# Fitting a Minibinder to a Vibrio Inner Membrane Protein

How can a binder cover a greasy surface while accommodating the charges around it? That is the problem posed by this site on an inner membrane protein from Vibrio, where strands display aromatic and aliphatic side chains beside acidic and basic ones.

Target sequence: MTKLLQRGAFLGFILTTAFLLYGLVNGAGCRYDLSVENAEHQKTFVTCYRGKVVVLHSLLNEQNELVSKWQVMARQMKFGKQVIYIIYDRNRIDGGSTNNLTDRYNEIFSGYNVLFYHVERLGDRVFIFENFPENNVIAGQLEGEMDLFAMVMR

Starting binder, 92 residues: DDDLEFLEEIEEALREAMEEEGFDDDDFAGFDSEDDLEDMFKEAKRMLDENNPNIKIIVKVFAEEFKQNSSVDKAELAKVFLRFFKQFLGLQ

A model of the two together, with the target as the first chain:
Amino acid sequence: MTKLLQRGAFLGFILTTAFLLYGLVNGAGCRYDLSVENAEHQKTFVTCYRGKVVVLHSLLNEQNELVSKWQVMARQMKFGKQVIYIIYDRNRIDGGSTNNLTDRYNEIFSGYNVLFYHVERLGDRVFIFENFPENNVIAGQLEGEMDLFAMVMR
Amino acid sequence: DDDLEFLEEIEEALREAMEEEGFDDDDFAGFDSEDDLEDMFKEAKRMLDENNPNIKIIVKVFAEEFKQNSSVDKAELAKVFLRFFKQFLGLQ
């Protein structure tokens, strides 16, 4: 019995590892640029090449003056329409003086290093659903390929 | 109300897609009839009347996309809306 349980646990570990490796390999096939259509006074650009995600997020005031600019770096995993960003670096690269109430958007994301997105693509248009930490839907313009196996699946 | 008009347009687009593609399309899996679609949109309209902030976010994004006369097929856009709405309701 103990030997059978150990073999079952080992098989489960192998299957889980293979599943995660599939996601990493598939996500590493990315080669895209994404312009996210945010609420007014925000600009977000995303690039992904060889699994490395770079997000540039700008917050502007009512006069279109830069309040803060952030660079976020992540590793992309992808399983079909499920995209996962594993964040490993966040840097404020411009603005953001001591009056950081307008930087609250970045504070909401700073405690979360793994983000889950449901992504739907229609040609050059992409629609992104996020249900954690809050429900949100975002549209954007995408050029390129989001994963290694997209052509096989579609 | 613009949001209610959008929901009616989306429902019509999905109804036409169901008639062309049938119920064996993956996007319409789980529906037995057009009555199921009507029931779902009745719920969406109710949530808008209650000023549910989550449904308003979804509707705002897709209504804007629908108006932009984009190159995106309206039937395919309506199917994406359906997938997101189902996920919001916890149905898929």
């Amino acid at each position: 019995m103990t030997k059978l349980l150990q073999r079952g646990a080992f098989l489960g570990f192998i299957l889980t590892t293979a599943f995660l490796l599939y996601g990493l390999v598939n996500g590493a096939g990315c080669r895209y640029d994404l312009s996210v259509e945010n609420a007014e006074h925000q600009k977000t650009f995303v690039t992904c090449y060889r699994g490395k995600v770079v997000v540039l997020h700008s917050l502007l005031n009512e006069q279109n003056e830069l309040v803060s600019k952030w660079q976020v770096m992540a590793r992309q995993m992808k399983f079909g329409k499920q995209v996962i960003y594993i964040i490993y670096d966040r840097n404020r690269i411009d603005g953001g003086s001591t009056n950081n109430l307008t930087d609250r958007y970045n504070e909401i994301f700073s405690g979360y290093n793994v983000l889950f997105y449901h992504v739907e693509r229609l040609g050059d248009r992409v629609f992104i659903f996020e249900n954690f930490p809050e429900n949100n839907v975002i549209a954007g313009q995408l050029e390129g390929e989001m994963d290694l196996f997209a052509m096989v699946m579609r | 109300d613009d949001d209610l008009e959008f929901l009616e347009e989306i429902e019509e687009a999905l109804r036409e897609a169901m008639e062309e593609e049938g119920f064996d399309d993956d996007d319409f899996a789980g529906f037995d009839s057009e009555d199921d679609l009507e029931d779902m949109f009745k719920e969406a309209k109710r949530m808008l009347d209650e000023n549910n902030p989550n449904i308003k976010i979804i509707v705002k994004v897709f209504a804007e996309e629908f108006k932009q006369n984009s190159s995106v097929d309206k039937a395919e856009l309506a199917k994406v809306f359906l997938r997101f709405f189902k996920q919001f309701l916890g149905l898929q």

All structures and binding outcomes here are computer predictions, not measurements.

The starting binder lays helices 3 and 4 across the target's Leu122, Phe127, Phe129 and Val137, with the target's Glu120 and Arg125 alongside. Each design makes one or more swaps in the running best, initially the starting binder, and is compared with it.

## E76Y

What happens when tyrosine replaces the binder's Glu76 in helix 4?

Prediction: E76Y ranks far lower. Glu76 rests against the target's Leu122, whereas the variant has no reliable placement. The ring may be too bulky or the lost charge may matter, but the contacts cannot say which.

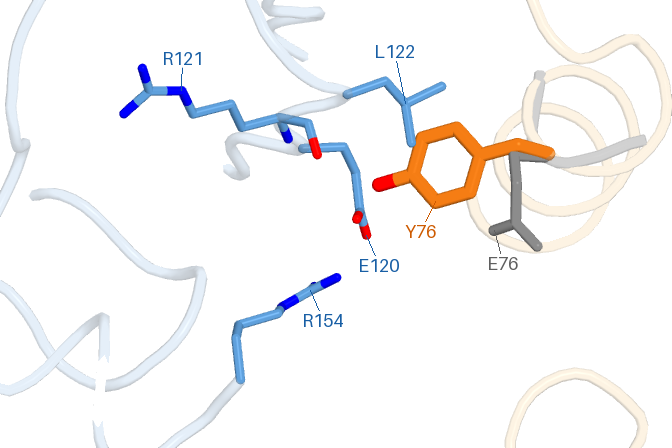
E76Y overlaid on the earlier pose, with the old side chain gray, the new one orange and target residues Glu120, Arg121, Leu122 and Arg154 blue. In every panel, a dashed line is a polar contact in that particular model; the text follows the consensus of the predictions, so the two can differ.

## E65L

How does leucine fare in place of the binder's Glu65 in helix 3?

Prediction: E65L comes out far behind. Although near the target's like-charged Glu37, Glu65 forms a salt bridge with target Arg125 and touches target Phe127. Leucine cannot make that bridge, which may be why no dependable binding arrangement emerges.

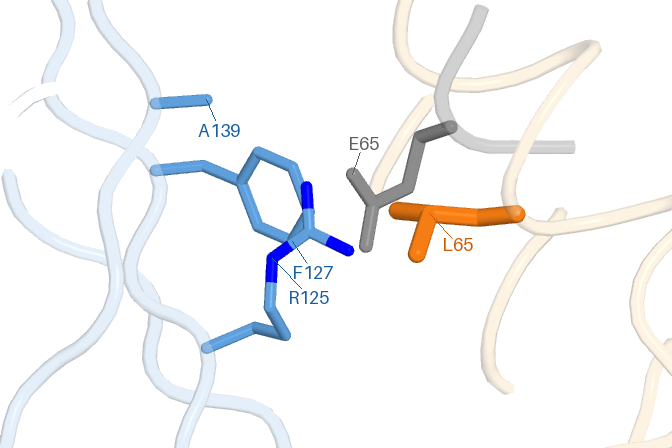
E65L beside target residues Arg125, Phe127 and Ala139.

## E65K

What does reversing the charge at the same position do?

Prediction: E65K underperforms severely in silico, and its position on the target is uncertain. Lysine would put a positive charge near the target's Arg125, plausibly turning attraction into repulsion.

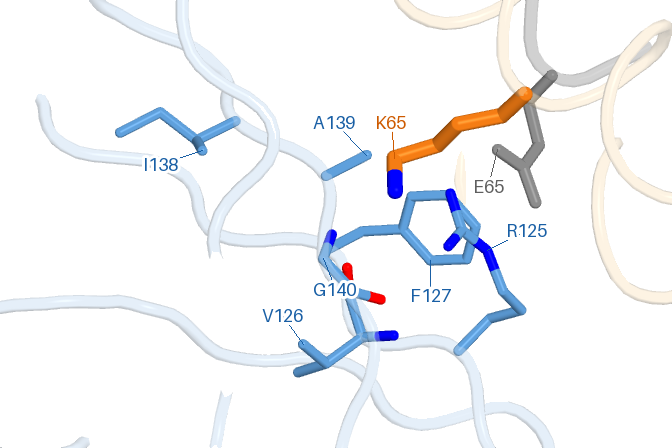
E65K overlaid on the earlier pose, near target Arg125, Phe127 and Ala139.

## R83Y

What follows when the binder's Arg83 in helix 4 becomes tyrosine?

Prediction: R83Y ranks lower. Arg83 forms a salt bridge with the target's Glu120, despite the nearby positive charges of target Lys81 and Arg154. Tyr83 leans on target His118 instead. Binder Leu91 gains contact with target Phe129, but binder Gln87 loses its hydrogen bond to His118, and helix 3 loses contacts with target Asn135 and Val137. Relieving the repulsion apparently does not repay these losses.

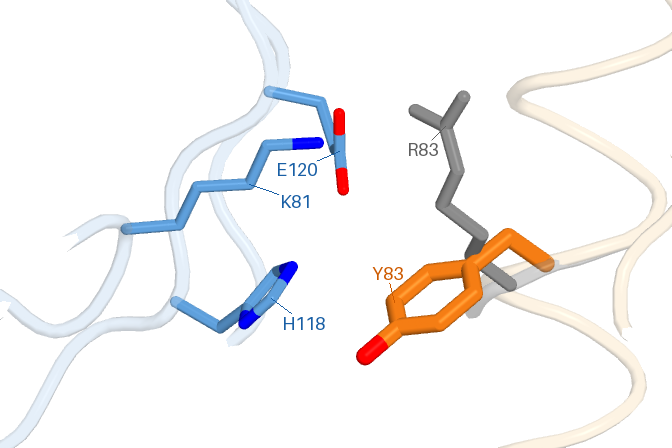
R83Y with target residues Lys81, His118 and Glu120.

## E65M, E76L and F88L

What if the binder's Glu65 and Glu76 become nonpolar while Phe88 in helix 4 becomes leucine?

Prediction: The design falls far behind and cannot be placed reliably. The original residues meet the target's Arg125, Leu122 and Asn135, respectively. Losing the Arg125 salt bridge is a plausible contributor, though these swaps cannot be separated.

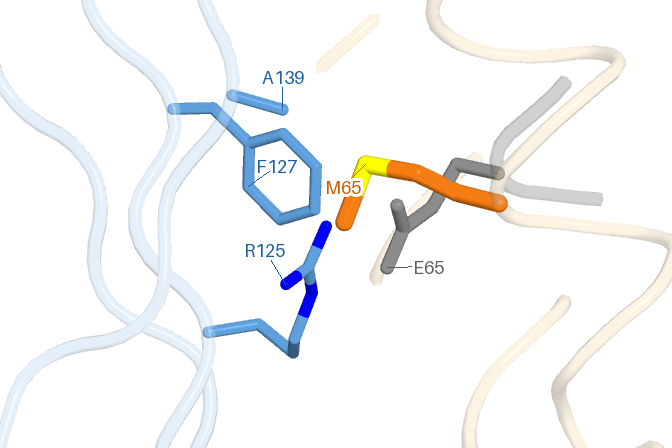
E65M overlaid on the earlier pose, beside target Arg125, Phe127 and Ala139.

## F62M, F84N and F88L

How does the binder respond to replacing these phenylalanines in helices 3 and 4?

Prediction: This combination underperforms in silico. Binder Met62 keeps the contact with target Phe127, while Leu88 only grazes target Asn135. The binder's Phe84 lies against the target's His118, Glu120, Phe127, Ile128, Phe129 and Val137, but Asn84 retains only Phe129. Reduced packing probably contributes, as may the lost hydrogen bond to His118.

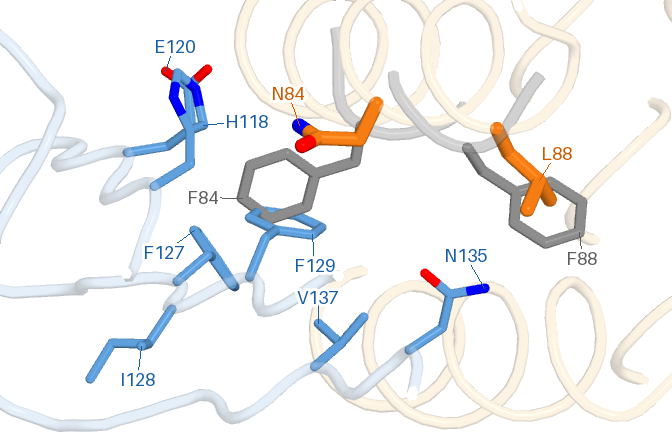
F84N and F88L with target residues including His118, Phe127, Phe129 and Asn135.

## F84K

What is the effect of lysine alone at binder position 84?

Prediction: F84K ranks far lower. The broad contacts of Phe84 give way to an unresolved interface. Burying a charge beside the target's Phe127, Phe129 and Val137 is likely costly, because lysine must shed its surrounding water.

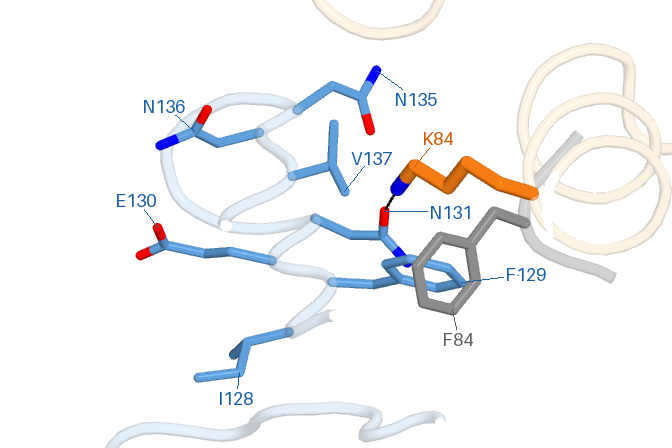
F84K near target residues including Ile128, Phe129 and Val137.

## R83W, Q87T and F88Y

What comes of placing tryptophan, threonine and tyrosine along helix 4?

Prediction: Together, the swaps come out far behind. Binder Trp83 trades the salt bridge with target Glu120 for contact with target His118. Binder Thr87 still touches target Phe129 but lacks glutamine's hydrogen bond to His118, and Tyr88 merely brushes target Asn135. The missing polar partners may jointly explain the drop.

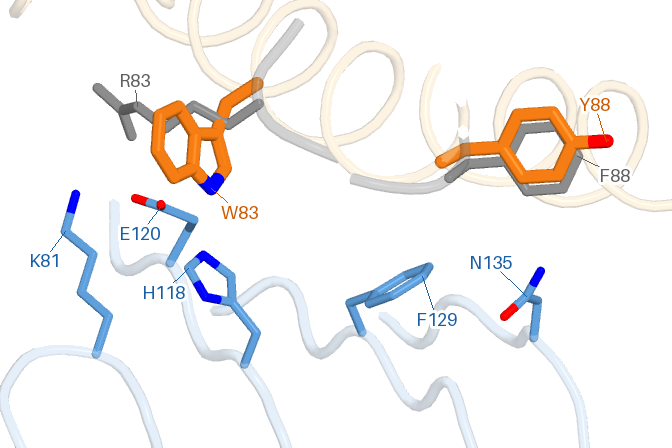
R83W and F88Y with target Lys81, His118, Glu120, Phe129 and Asn135.

## F62L, L77R and V80A

What if the binder's Phe62 and Val80 shrink while Leu77 becomes arginine?

Prediction: The design underperforms by a wide margin in silico, with no trustworthy pose. All the original side chains touch the target's Phe127, and Leu77 and Val80, in helix 4, also cover target Leu122. Removing bulk while adding charge probably disrupts this hydrophobic cluster.

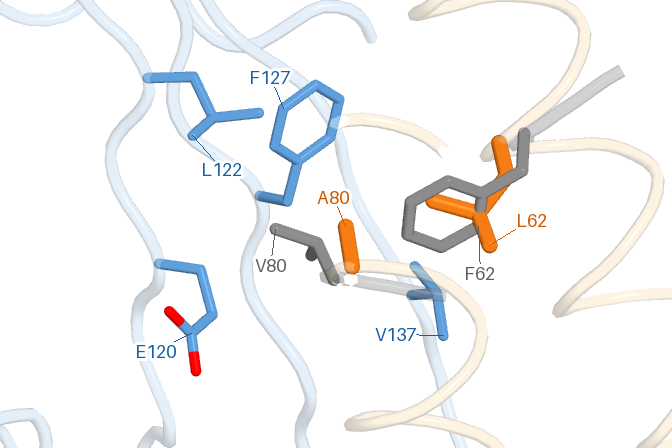
F62L and V80A overlaid on the earlier pose, with target Glu120, Leu122, Phe127 and Val137.

## E65L, L77A and Q87M

How do leucine, alanine and methionine fare together at these binder positions?

Prediction: This design ranks far lower, and its docking is uncertain. It removes the side chains that pair with target Arg125, cover target Leu122 and hydrogen-bond to target His118. E65L causes a large drop alone, so little can be inferred about its companions.

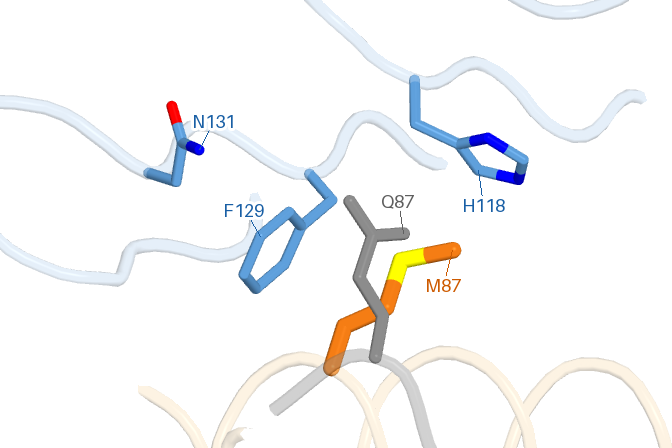
Q87M beside target residues His118, Phe129 and Asn131.

## F84L

How does leucine compare with the binder's Phe84?

Prediction: F84L comes out behind. Leu84 reaches the target's Glu120 and Phe129 but no longer its His118, Phe127, Ile128 or Val137, and binder Ile58 also leaves Val137. Hydrophobic character alone seems insufficient: a broad, flat ring spans more of these strands.

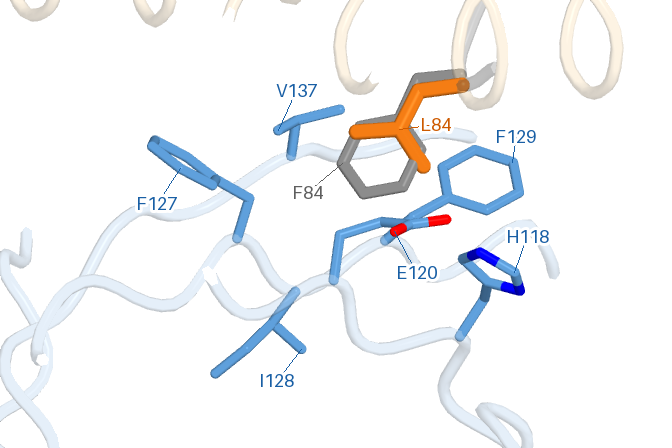
F84L among target His118, Glu120, Phe127, Ile128, Phe129 and Val137.

## E65W

What does a large aromatic side chain do at binder position 65?

Prediction: E65W ranks far lower, leaving the starting binder as the running best. No convincing pose replaces the original contacts with target Arg125 and Phe127. Aliphatic, basic and aromatic replacements all fall short, suggesting that the negative charge matters.

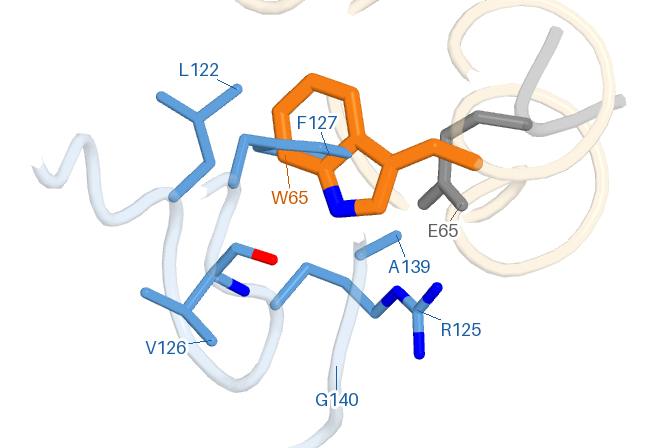
E65W overlaid on the earlier pose, near target Leu122, Arg125 and Phe127.

## A13L, S71G and Q87M

What results from combining swaps in helix 1, a loop and helix 4?

Prediction: The design outperforms the running best in silico, and all its swaps carry forward. Binder positions 13 and 71 make no lasting target contact before or after. Met87 gives up the hydrogen bond to target His118 but still lies against that ring and target Phe129. Binder Ser70 gains contact with target Arg125, while Ile58 loses target Val137.

Flexible, nonpolar methionine may suit the rings, and glycine may let the loop adjust, but no swap can be credited individually.

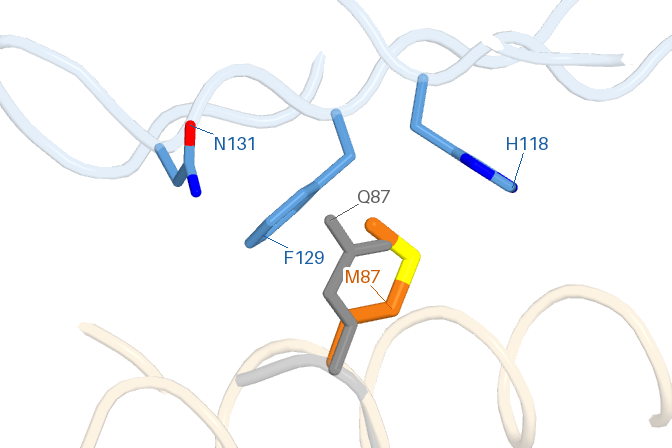
Q87M with the target's His118, Phe129 and Asn131.

## F62L, F84K and L91K

How does the running best respond to leucine at position 62 and lysines at 84 and 91?

Prediction: The variant comes out far behind and has no clear placement. In the running best, Phe62 and Phe84 meet target Phe127, while loop residue Leu91 touches target Phe129 and Asn131. The drop is consistent with F84K alone, although the other swaps may contribute.

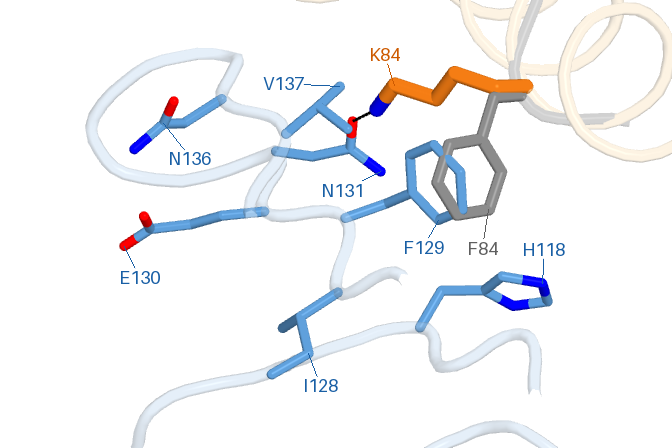
F84K with target residues including His118, Phe129 and Val137.

## F88I

What happens when isoleucine replaces the binder's Phe88 in helix 4?

Prediction: F88I ranks higher and is kept. In the running best, Phe88 only skims the target's Phe129 and Asn135, whereas Ile88 settles against Phe129. The compact, branched side chain appears to fit beside that ring more readily.

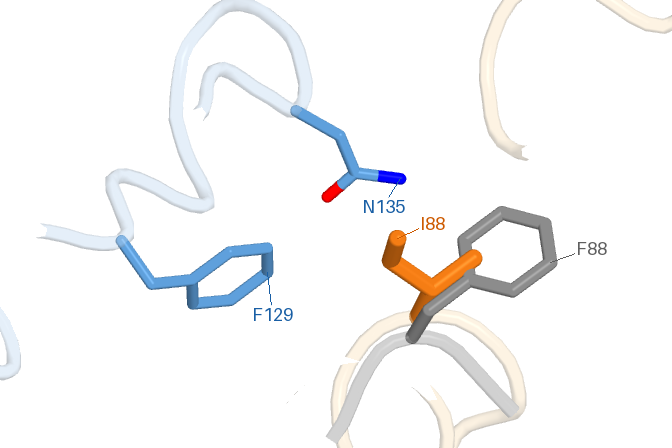
F88I beside target residues Phe129 and Asn135.

## What this target wants

The best design overall carries A13L, S71G, Q87M and F88I. It ranks higher than the starting binder, and its interface is predicted with confidence.

Final binder: DDDLEFLEEIEELLREAMEEEGFDDDDFAGFDSEDDLEDMFKEAKRMLDENNPNIKIIVKVFAEEFKQNSGVDKAELAKVFLRFFKMILGLQ

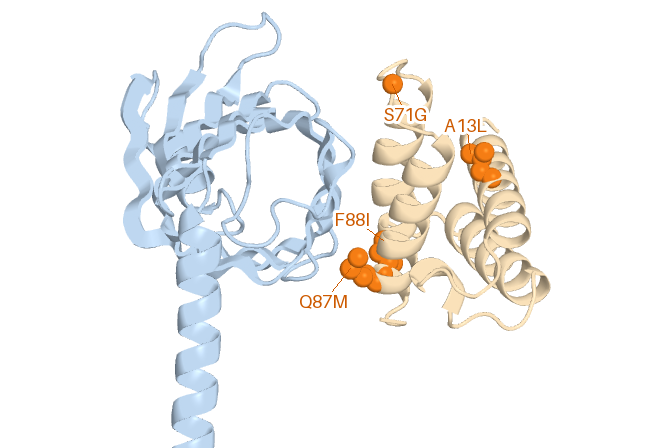
The final complex, with the target pale blue, the binder pale orange and side chains that differ from the start as orange spheres.

The predictions favor a nonpolar center flanked by matched charges. The binder's Phe84 spans the strands, and its ring is preferred to leucine or lysine. Binder Phe62, Leu77 and Val80 cover target Phe127, while Val61 meets target Val137. Binder Val72 and Glu76 rest on target Leu122.

Around the target's Phe129, the predictions favor isoleucine at binder position 88 and accommodate methionine at 87, though the latter is tested only in combination. The favored polar pairings are binder Glu65 with target Arg125 and binder Arg83 with target Glu120. Binder Asn54 also hydrogen-bonds to target Asn135 in the final model.

For predicted binding, the changes to avoid are breaking either salt bridge, putting tyrosine at binder position 76, and shrinking or charging the central hydrophobic side chains.